Designing an antibody against the sulfur carrier protein ThiS

The target is ThiS from Victivallales: MEILWNGVPREISGGITVAEFLAACGMKPEAVVVELNDEITGAEELCRRLNAGDRLNAFRIVAGG

The starting design is an antibody Fv: VH: QVQLVQSGAEVKKPGSSVKVSCKASGGTDNIVIISWVRQAPGQGLEWMGWIITSLGSANYAQKFQGRVIITADESSNTAYMELNSLKSEDTAVYYCAKSGFDEDDLHSRELSLRLAIWGQGTMVTVSS VL: DIVLTQTPLSLPVSLGDQASISCRSSQSLDGSDGDASLHWYLQKPGQSPKLLIYKVSNRASGVPDRFSGSGSGTDFTLKISRVEAEDLGVYFCSQFSYDLSFTFGAGTKLELK

Computed backbone of the complex, before any changes:
């Protein structure tokens, strides 16, 4: 299935959760702000399964530069 | 405009704990990250930690690790800082501050923190 | 930890003077992707700090253009082209490093001669 990941189409395995996808991208879910379909997610939303056509963005807290 | 309103001044004995609240109002920002900063009388600013309120995920300064607990209640738009095992050296004004982000931060999806909006401060006095 | 050293600690001025405040970092604050997370705050007497300059040179909303920031690497400067009475107070530099922590300089008190 395909999602829009940080504005770019991305092929993913069916049935994967938001948390599992972020981990596969090398991100710790507790260290990013996640937006799913224009809404900022809370911790319990990270267990939600991704669906085809979902728009997922992650905002990382970084040092400057 | 966003305002941060903090709980009132407190006088505490050594060995006790204090919990300061910080309520945000007037804003529409989706990304809310709150820091806690203290200032001892006549001294500079000292960062204690920050929290991503949507996740409840906190990051602590090494000096305060194990003594400070930072939490948030998203339904009331309130963050909290609890400092345990108080000492006289903990006498200070405690500030909460909210990070702001510009269009470059949001477009890159890389958030570099700075403290855009500050609460009025809460004086905590620790004396025997 | 990154240490920020501000000079001078006290800066006496007359109104209308140009003022310059230095912030030196113990380590380079340069990143690969843009300006360092080096910020400037003003704390007026009896008030909370207010953000003036973020990411070295960007003025925060409502900050007059007489304030400017510059620098790179370890050396950063805040300049006020013409000091006004409302500019008096303590100026702090700060940084946000890759260990995701803030540190602050000790402050520079801008005061009348």

Residues are numbered sequentially along each chain, not by an antibody scheme. The site on the target spans Pro29 to Val34, the stretch from Ile40 to Leu46, and the strand and tail from Asn57 to Gly65, with Asn6 alongside. All structures and outcomes here are computed, and none has been confirmed by experiment. Each variant is compared with the parent sequence, meaning the best design up to that point.

Q: Heavy-chain Asn30 rests against target Ile40. Heavy-chain Arg109, in CDR-H3, lies along target Asn6, Asn57 and Phe59 and hydrogen-bonds to Asn57. What happens with glutamate in place of Asn30 and lysine in place of Arg109?

A: The variant ranks about level, and the parent sequence stays. Lysine covers the same surface without the bond to target Asn57, while glutamate still meets Ile40 but sits near the like-charged target Glu35. Either both effects are small or they offset each other.

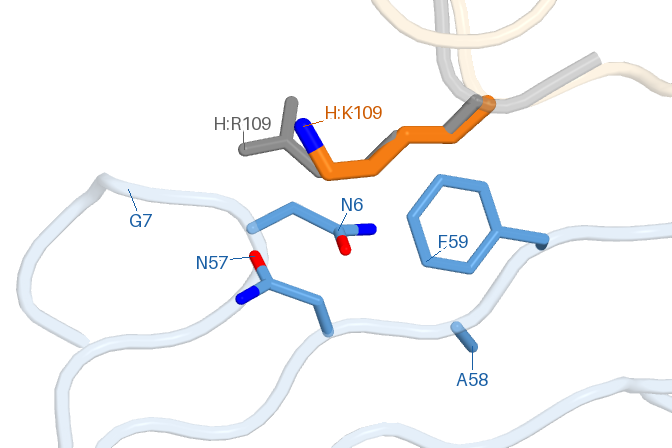
Lysine in place of heavy-chain Arg109 near target Asn6, Asn57 and Phe59, with the old side chain gray, the new one orange and the target's residues blue. These views use one predicted model apiece and draw its polar contacts as dashes; a bond that most other predictions lack is treated as absent in the text.

Q: Light-chain Asp33 shares a backbone hydrogen bond with target Gly65, and light-chain Tyr98 grazes target Ala63. How does the design fare with asparagine in place of Asp33 and glutamate in place of Tyr98?

A: It ranks higher and becomes the parent sequence. Both positions keep their earlier contacts, which therefore explain neither the gain nor which replacement supplies it.

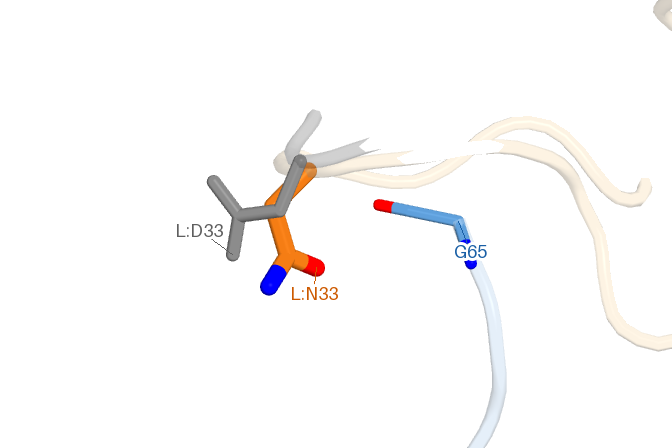
Asparagine in place of light-chain Asp33, beside target Gly65.

Q: Heavy-chain His107 has no lasting target contact. Heavy-chain Leu111 lies against target Phe59 and Arg60, and light-chain Phe96 against target Ile61 and Val62. What follows from asparagine in place of His107, isoleucine in place of Leu111 and leucine in place of Phe96?

A: Computed binding goes down sharply. Asn107 stays clear of the target, Ile111 keeps its backbone bonds but trades target Arg60 for Val33, and Leu96 turns to target Ala63 and Gly64. Light-chain Asn33 and Asp35 lose their bonds to target Gly65. Isoleucine, which branches close to the backbone, may fit poorly here, but it is not tested alone.

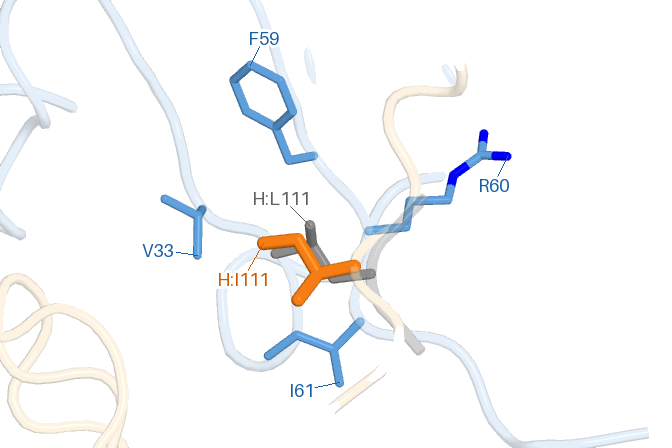
Isoleucine in place of heavy-chain Leu111, among target Val33, Phe59, Arg60 and Ile61.

Q: What about tyrosine alone in place of heavy-chain Arg109, which touches target Asn6 and Phe59 and hydrogen-bonds to Asn57?

A: This variant ranks higher and is carried forward. Tyrosine gives up the hydrogen bond to target Asn57 but lies against Asn6, Asn57 and Phe59, and keeps the position's backbone bond to Arg60. A broad, rigid ring probably covers this patch better than a flexible charged chain.

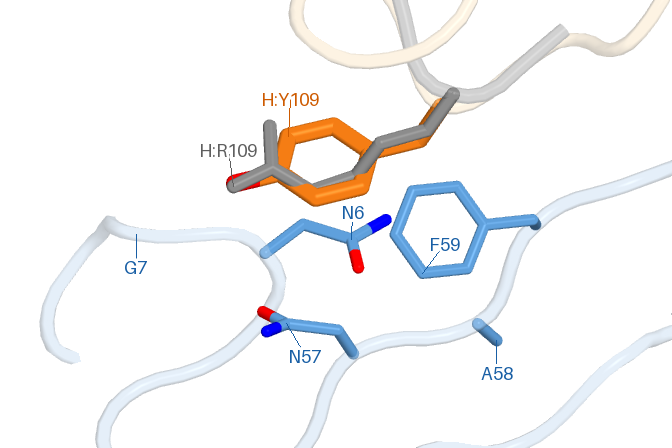
Tyrosine in place of heavy-chain Arg109, near target Asn6, Asn57 and Phe59.

Q: Heavy-chain Ser112 brushes target Val62, light-chain Asp35 bonds through its backbone to target Gly65, and light-chain Phe96 meets target Ile61 and Val62. What comes of methionine in place of Ser112, lysine in place of Asp35 and leucine in place of Phe96?

A: Computed binding goes up, and all three enter the parent sequence. Met112 reaches target Gly64, Leu96 settles against Ala63, and Lys35 keeps the bond to Gly65. Heavy-chain Trp50 also gains a bond to the backbone of target Glu30. A closer fit around the tail may help, though the credit cannot be divided. Leu96 has now appeared in both a loss and a gain, so it is at least tolerable in this company.

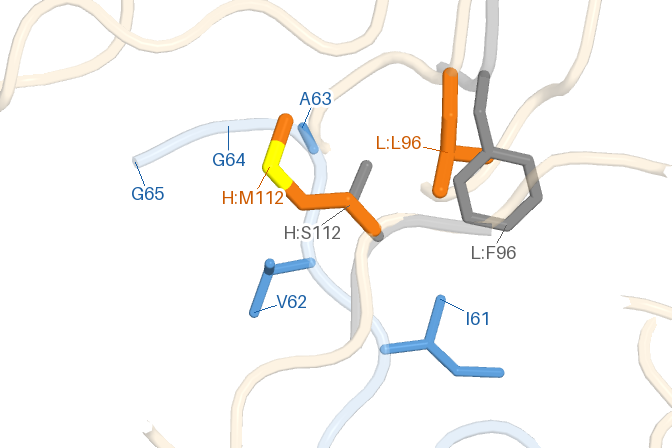
Leucine in place of light-chain Phe96 and methionine in place of heavy-chain Ser112, along target Ile61 to Gly65.

Q: Heavy-chain Ile52, in CDR-H2, sits against target Glu30 and Val33, while light-chain Ser32 hydrogen-bonds to target Gly65. What is the effect of arginine in place of Ile52 and glutamate in place of Ser32?

A: The variant ranks far lower. Arginine bonds to the backbone of target Pro29, Glu30 and Val32 but leaves Val33, and the new glutamate only skims Gly65. Heavy-chain Ile31 and Ile33 also lose nonpolar contacts, suggesting that the bulky arginine disturbs the surrounding fit.

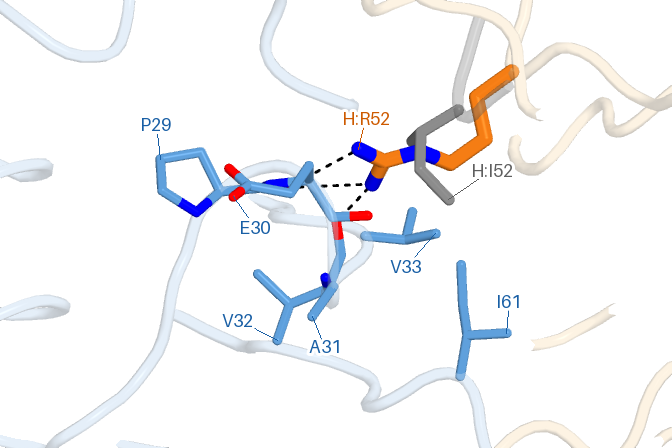
Arginine in place of heavy-chain Ile52, near target Pro29, Glu30, Val32 and Val33.

Q: Heavy-chain Leu111 nestles against target Phe59, Arg60 and Ile61, and its backbone pairs with Arg60 and Val62. What does alanine in place of Leu111 do?

A: Computed binding goes down steeply, and no reliable bound arrangement emerges. There are no new contacts to interpret, but this lone replacement suggests that leucine's nonpolar bulk anchors the loop to the target strand.

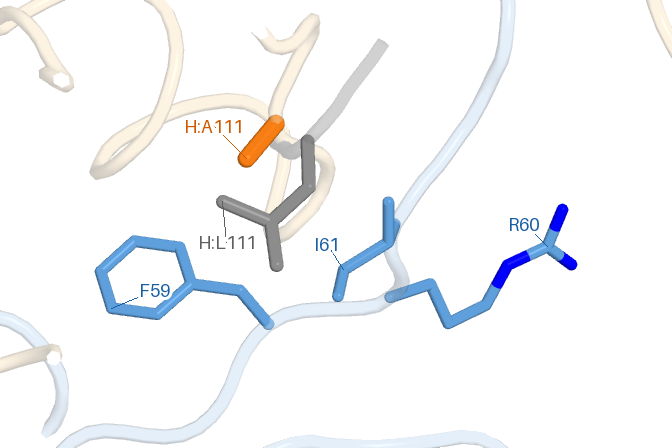
Alanine in place of heavy-chain Leu111, shown with target Phe59, Arg60 and Ile61.

Q: How does aspartate do in place of heavy-chain Asn30, the neighbor of target Ile40?

A: The ranking is essentially unchanged, so asparagine stays. Aspartate only just reaches target Ile40. Together with the earlier glutamate, this suggests a tolerant position.

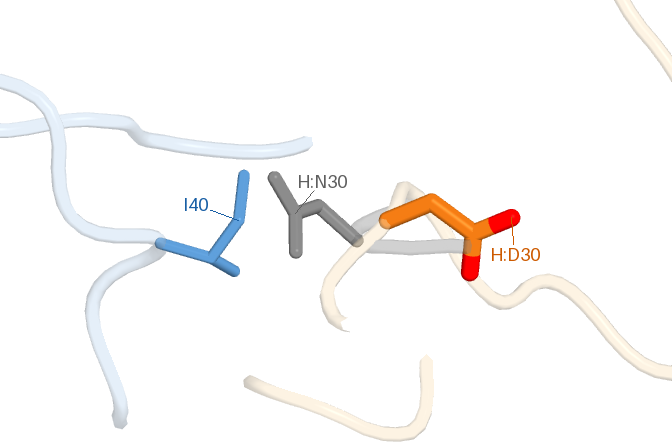
Aspartate in place of heavy-chain Asn30, beside target Ile40.

Q: With heavy-chain Ile52 against target Glu30 and Val33, and light-chain Ser32 bonded to target Gly65, what happens with asparagine in place of Ile52 and aspartate in place of Ser32?

A: The pair ranks lower. Asparagine bonds to the backbone of target Val32 but loses isoleucine's contacts, and aspartate makes no consistent contact. The new polar bond may not repay the lost cover over target Val33, although either replacement could be responsible.

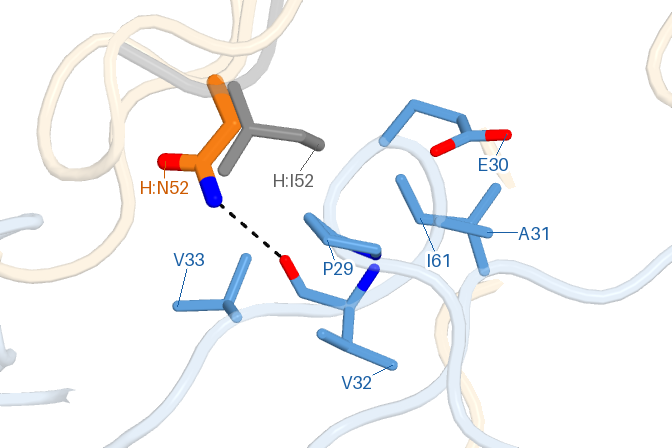
Asparagine in place of heavy-chain Ile52, near target Glu30, Val32 and Val33.

Q: What if the only change is glycine in place of light-chain Ser32, the hydrogen-bond partner of target Gly65?

A: Computed binding holds about steady, and the parent sequence is kept. Both this position and light-chain Asn33 lose their bonds to target Gly65, so those bonds appear dispensable. That points toward heavy-chain position 52 in the earlier paired losses, though an acid at light-chain position 32 could carry its own cost.

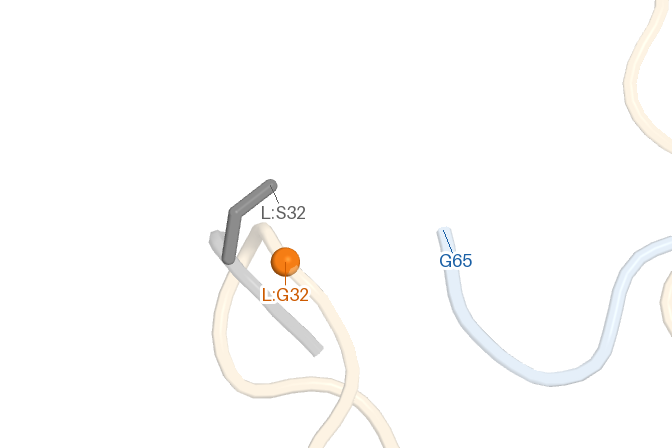
Glycine in place of light-chain Ser32, near target Gly65.

Q: Heavy-chain Glu110 forms a salt bridge with target Arg60 and touches Val62, while heavy-chain Ile52 meets target Glu30 and Val33. What results from tyrosine in place of Ile52 and arginine in place of Glu110?

A: This variant ranks much lower. Arg110 puts a positive charge beside target Arg60, likely turning attraction into repulsion. Tyrosine keeps target Val33 and bonds to the backbone of Val34, but heavy-chain Ile31, Ile33 and Trp50 lose contacts. Both replacements may contribute.

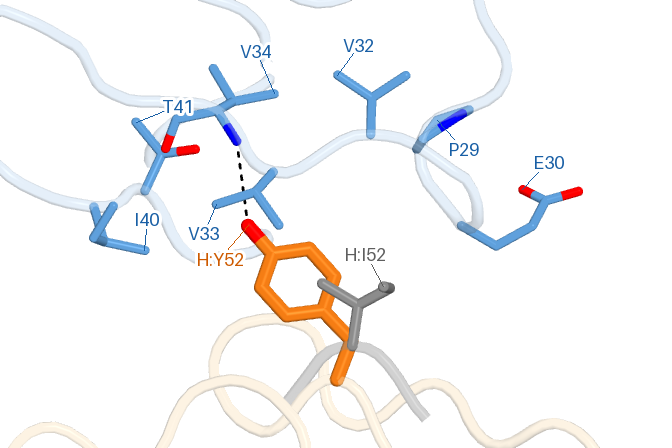
Tyrosine in place of heavy-chain Ile52, near target Glu30, Val33 and Val34.

Q: Heavy-chain Leu55 fits against target Pro29, Gly42 and Leu46, and light-chain Ser32 bonds to target Gly65. How does the design respond to glutamate in place of Leu55 and leucine in place of Ser32?

A: Computed binding goes down. Glutamate makes only glancing contacts around the pocket, and the new leucine has no regular partner. Since serine's bonds seem expendable, the likelier cost is a charge in a largely nonpolar hollow.

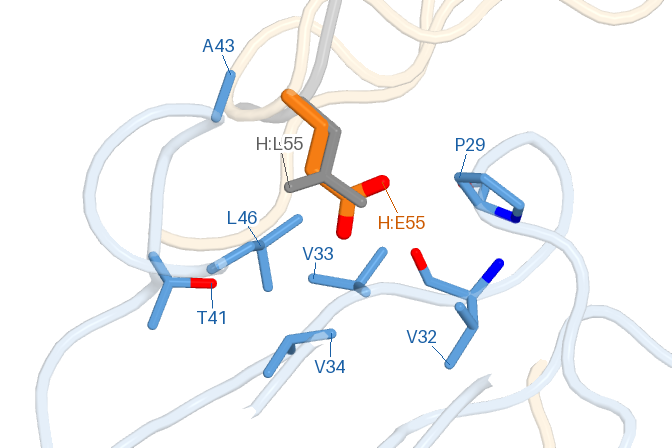
Glutamate in place of heavy-chain Leu55, among target Pro29, Val32, Val34, Ala43 and Leu46.

Q: Heavy-chain Tyr109 covers target Asn6, Asn57 and Phe59, and heavy-chain Leu113 touches target Ile61. What about glutamate in place of Tyr109 and isoleucine in place of Leu113?

A: The variant ranks far below the parent sequence. Isoleucine still meets target Ile61, whereas glutamate retains Phe59 and the backbone bond to Arg60 but loses both asparagines. The reduced coverage is a plausible cause, though it is not isolated.

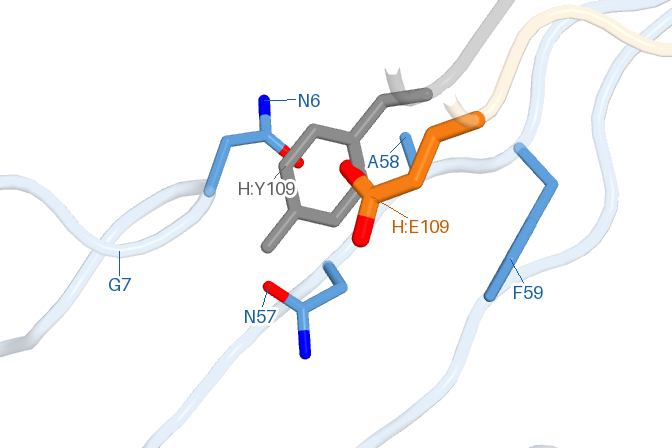
Glutamate in place of heavy-chain Tyr109, near target Asn6, Asn57 and Phe59.

Q: Heavy-chain Tyr109 lies over that same patch, and light-chain Lys35 bonds through its backbone to target Gly65. What happens with glycine in place of Tyr109 and glutamate in place of Lys35?

A: Computed binding goes down a long way. Glycine keeps only the backbone bond to target Arg60, and the new glutamate loses Gly65 and just brushes Gly64. Backbone pairing at position 109 seems insufficient without a side chain, although the charge reversal near the target's tail may also hurt.

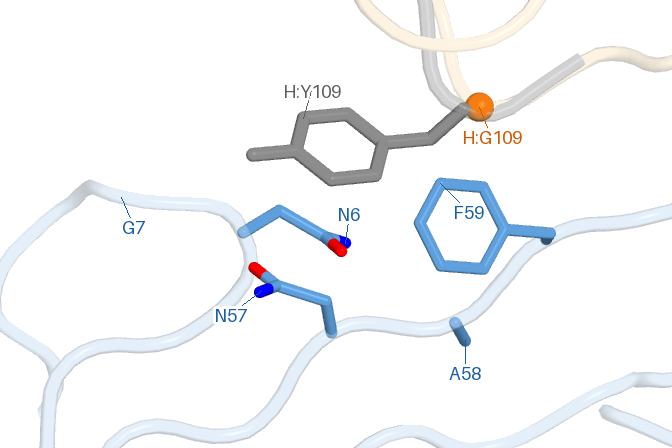
Glycine in place of heavy-chain Tyr109, near target Asn6, Asn57 and Phe59.

Q: What does glutamine alone do in place of heavy-chain Leu55, which contacts target Pro29, Gly42 and Leu46?

A: It ranks lower. Glutamine hydrogen-bonds to the backbone of target Pro29, Val32 and Val34 but gives up leucine's snug fit. Since a neutral polar residue also loses, the pocket appears to prefer nonpolar filling, and charge need not be the whole explanation for the glutamate result.

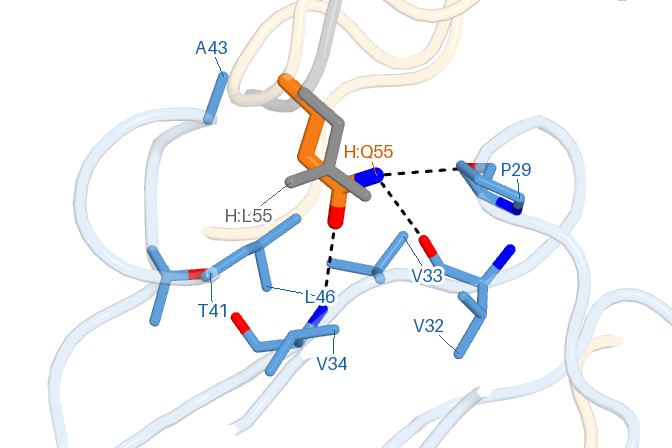
Glutamine in place of heavy-chain Leu55, among target Pro29, Val32, Val34 and Leu46.

The best design overall carries heavy-chain Tyr109 and Met112 with light-chain Asn33, Lys35, Leu96 and Glu98. It ranks far higher than the starting design, and its interface is predicted with confidence.

Its sequence is: VH: QVQLVQSGAEVKKPGSSVKVSCKASGGTDNIVIISWVRQAPGQGLEWMGWIITSLGSANYAQKFQGRVIITADESSNTAYMELNSLKSEDTAVYYCAKSGFDEDDLHSYELMLRLAIWGQGTMVTVSS VL: DIVLTQTPLSLPVSLGDQASISCRSSQSLDGSNGKASLHWYLQKPGQSPKLLIYKVSNRASGVPDRFSGSGSGTDFTLKISRVEAEDLGVYFCSQLSEDLSFTFGAGTKLELK

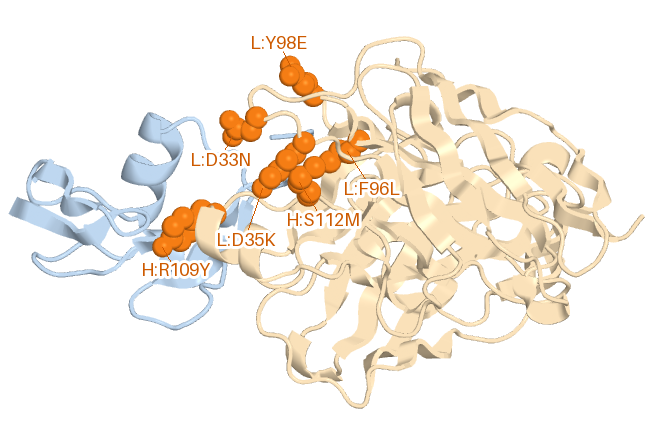
The whole final complex, with the target pale blue, the binder pale orange and the side chains that differ from the start as orange spheres.

The predictions favor a binder whose CDR-H3 backbone pairs with target Arg60 and Val62, supported by well-fitted side chains. The clearest preferences are leucine at heavy-chain 111 against target Phe59 and Ile61, tyrosine at heavy-chain 109 over target Asn6, Asn57 and Phe59, and leucine at heavy-chain 55 by target Pro29 and Leu46. Evidence from combined replacements also favors isoleucine at heavy-chain 52 against target Val33 and an acid at heavy-chain 110 facing target Arg60. Around the target's tail, heavy-chain Met112 with light-chain Lys35 and Leu96 is favored as a set, as is light-chain Asn33 with Glu98. Heavy-chain 30 accepts acids, and light-chain 32 accepts glycine.

The predictions argue against shrinking heavy-chain 109 or 111, placing a positive charge beside target Arg60, and trading nonpolar contact at heavy-chain 52 or 55 for extra hydrogen bonds to the target's backbone.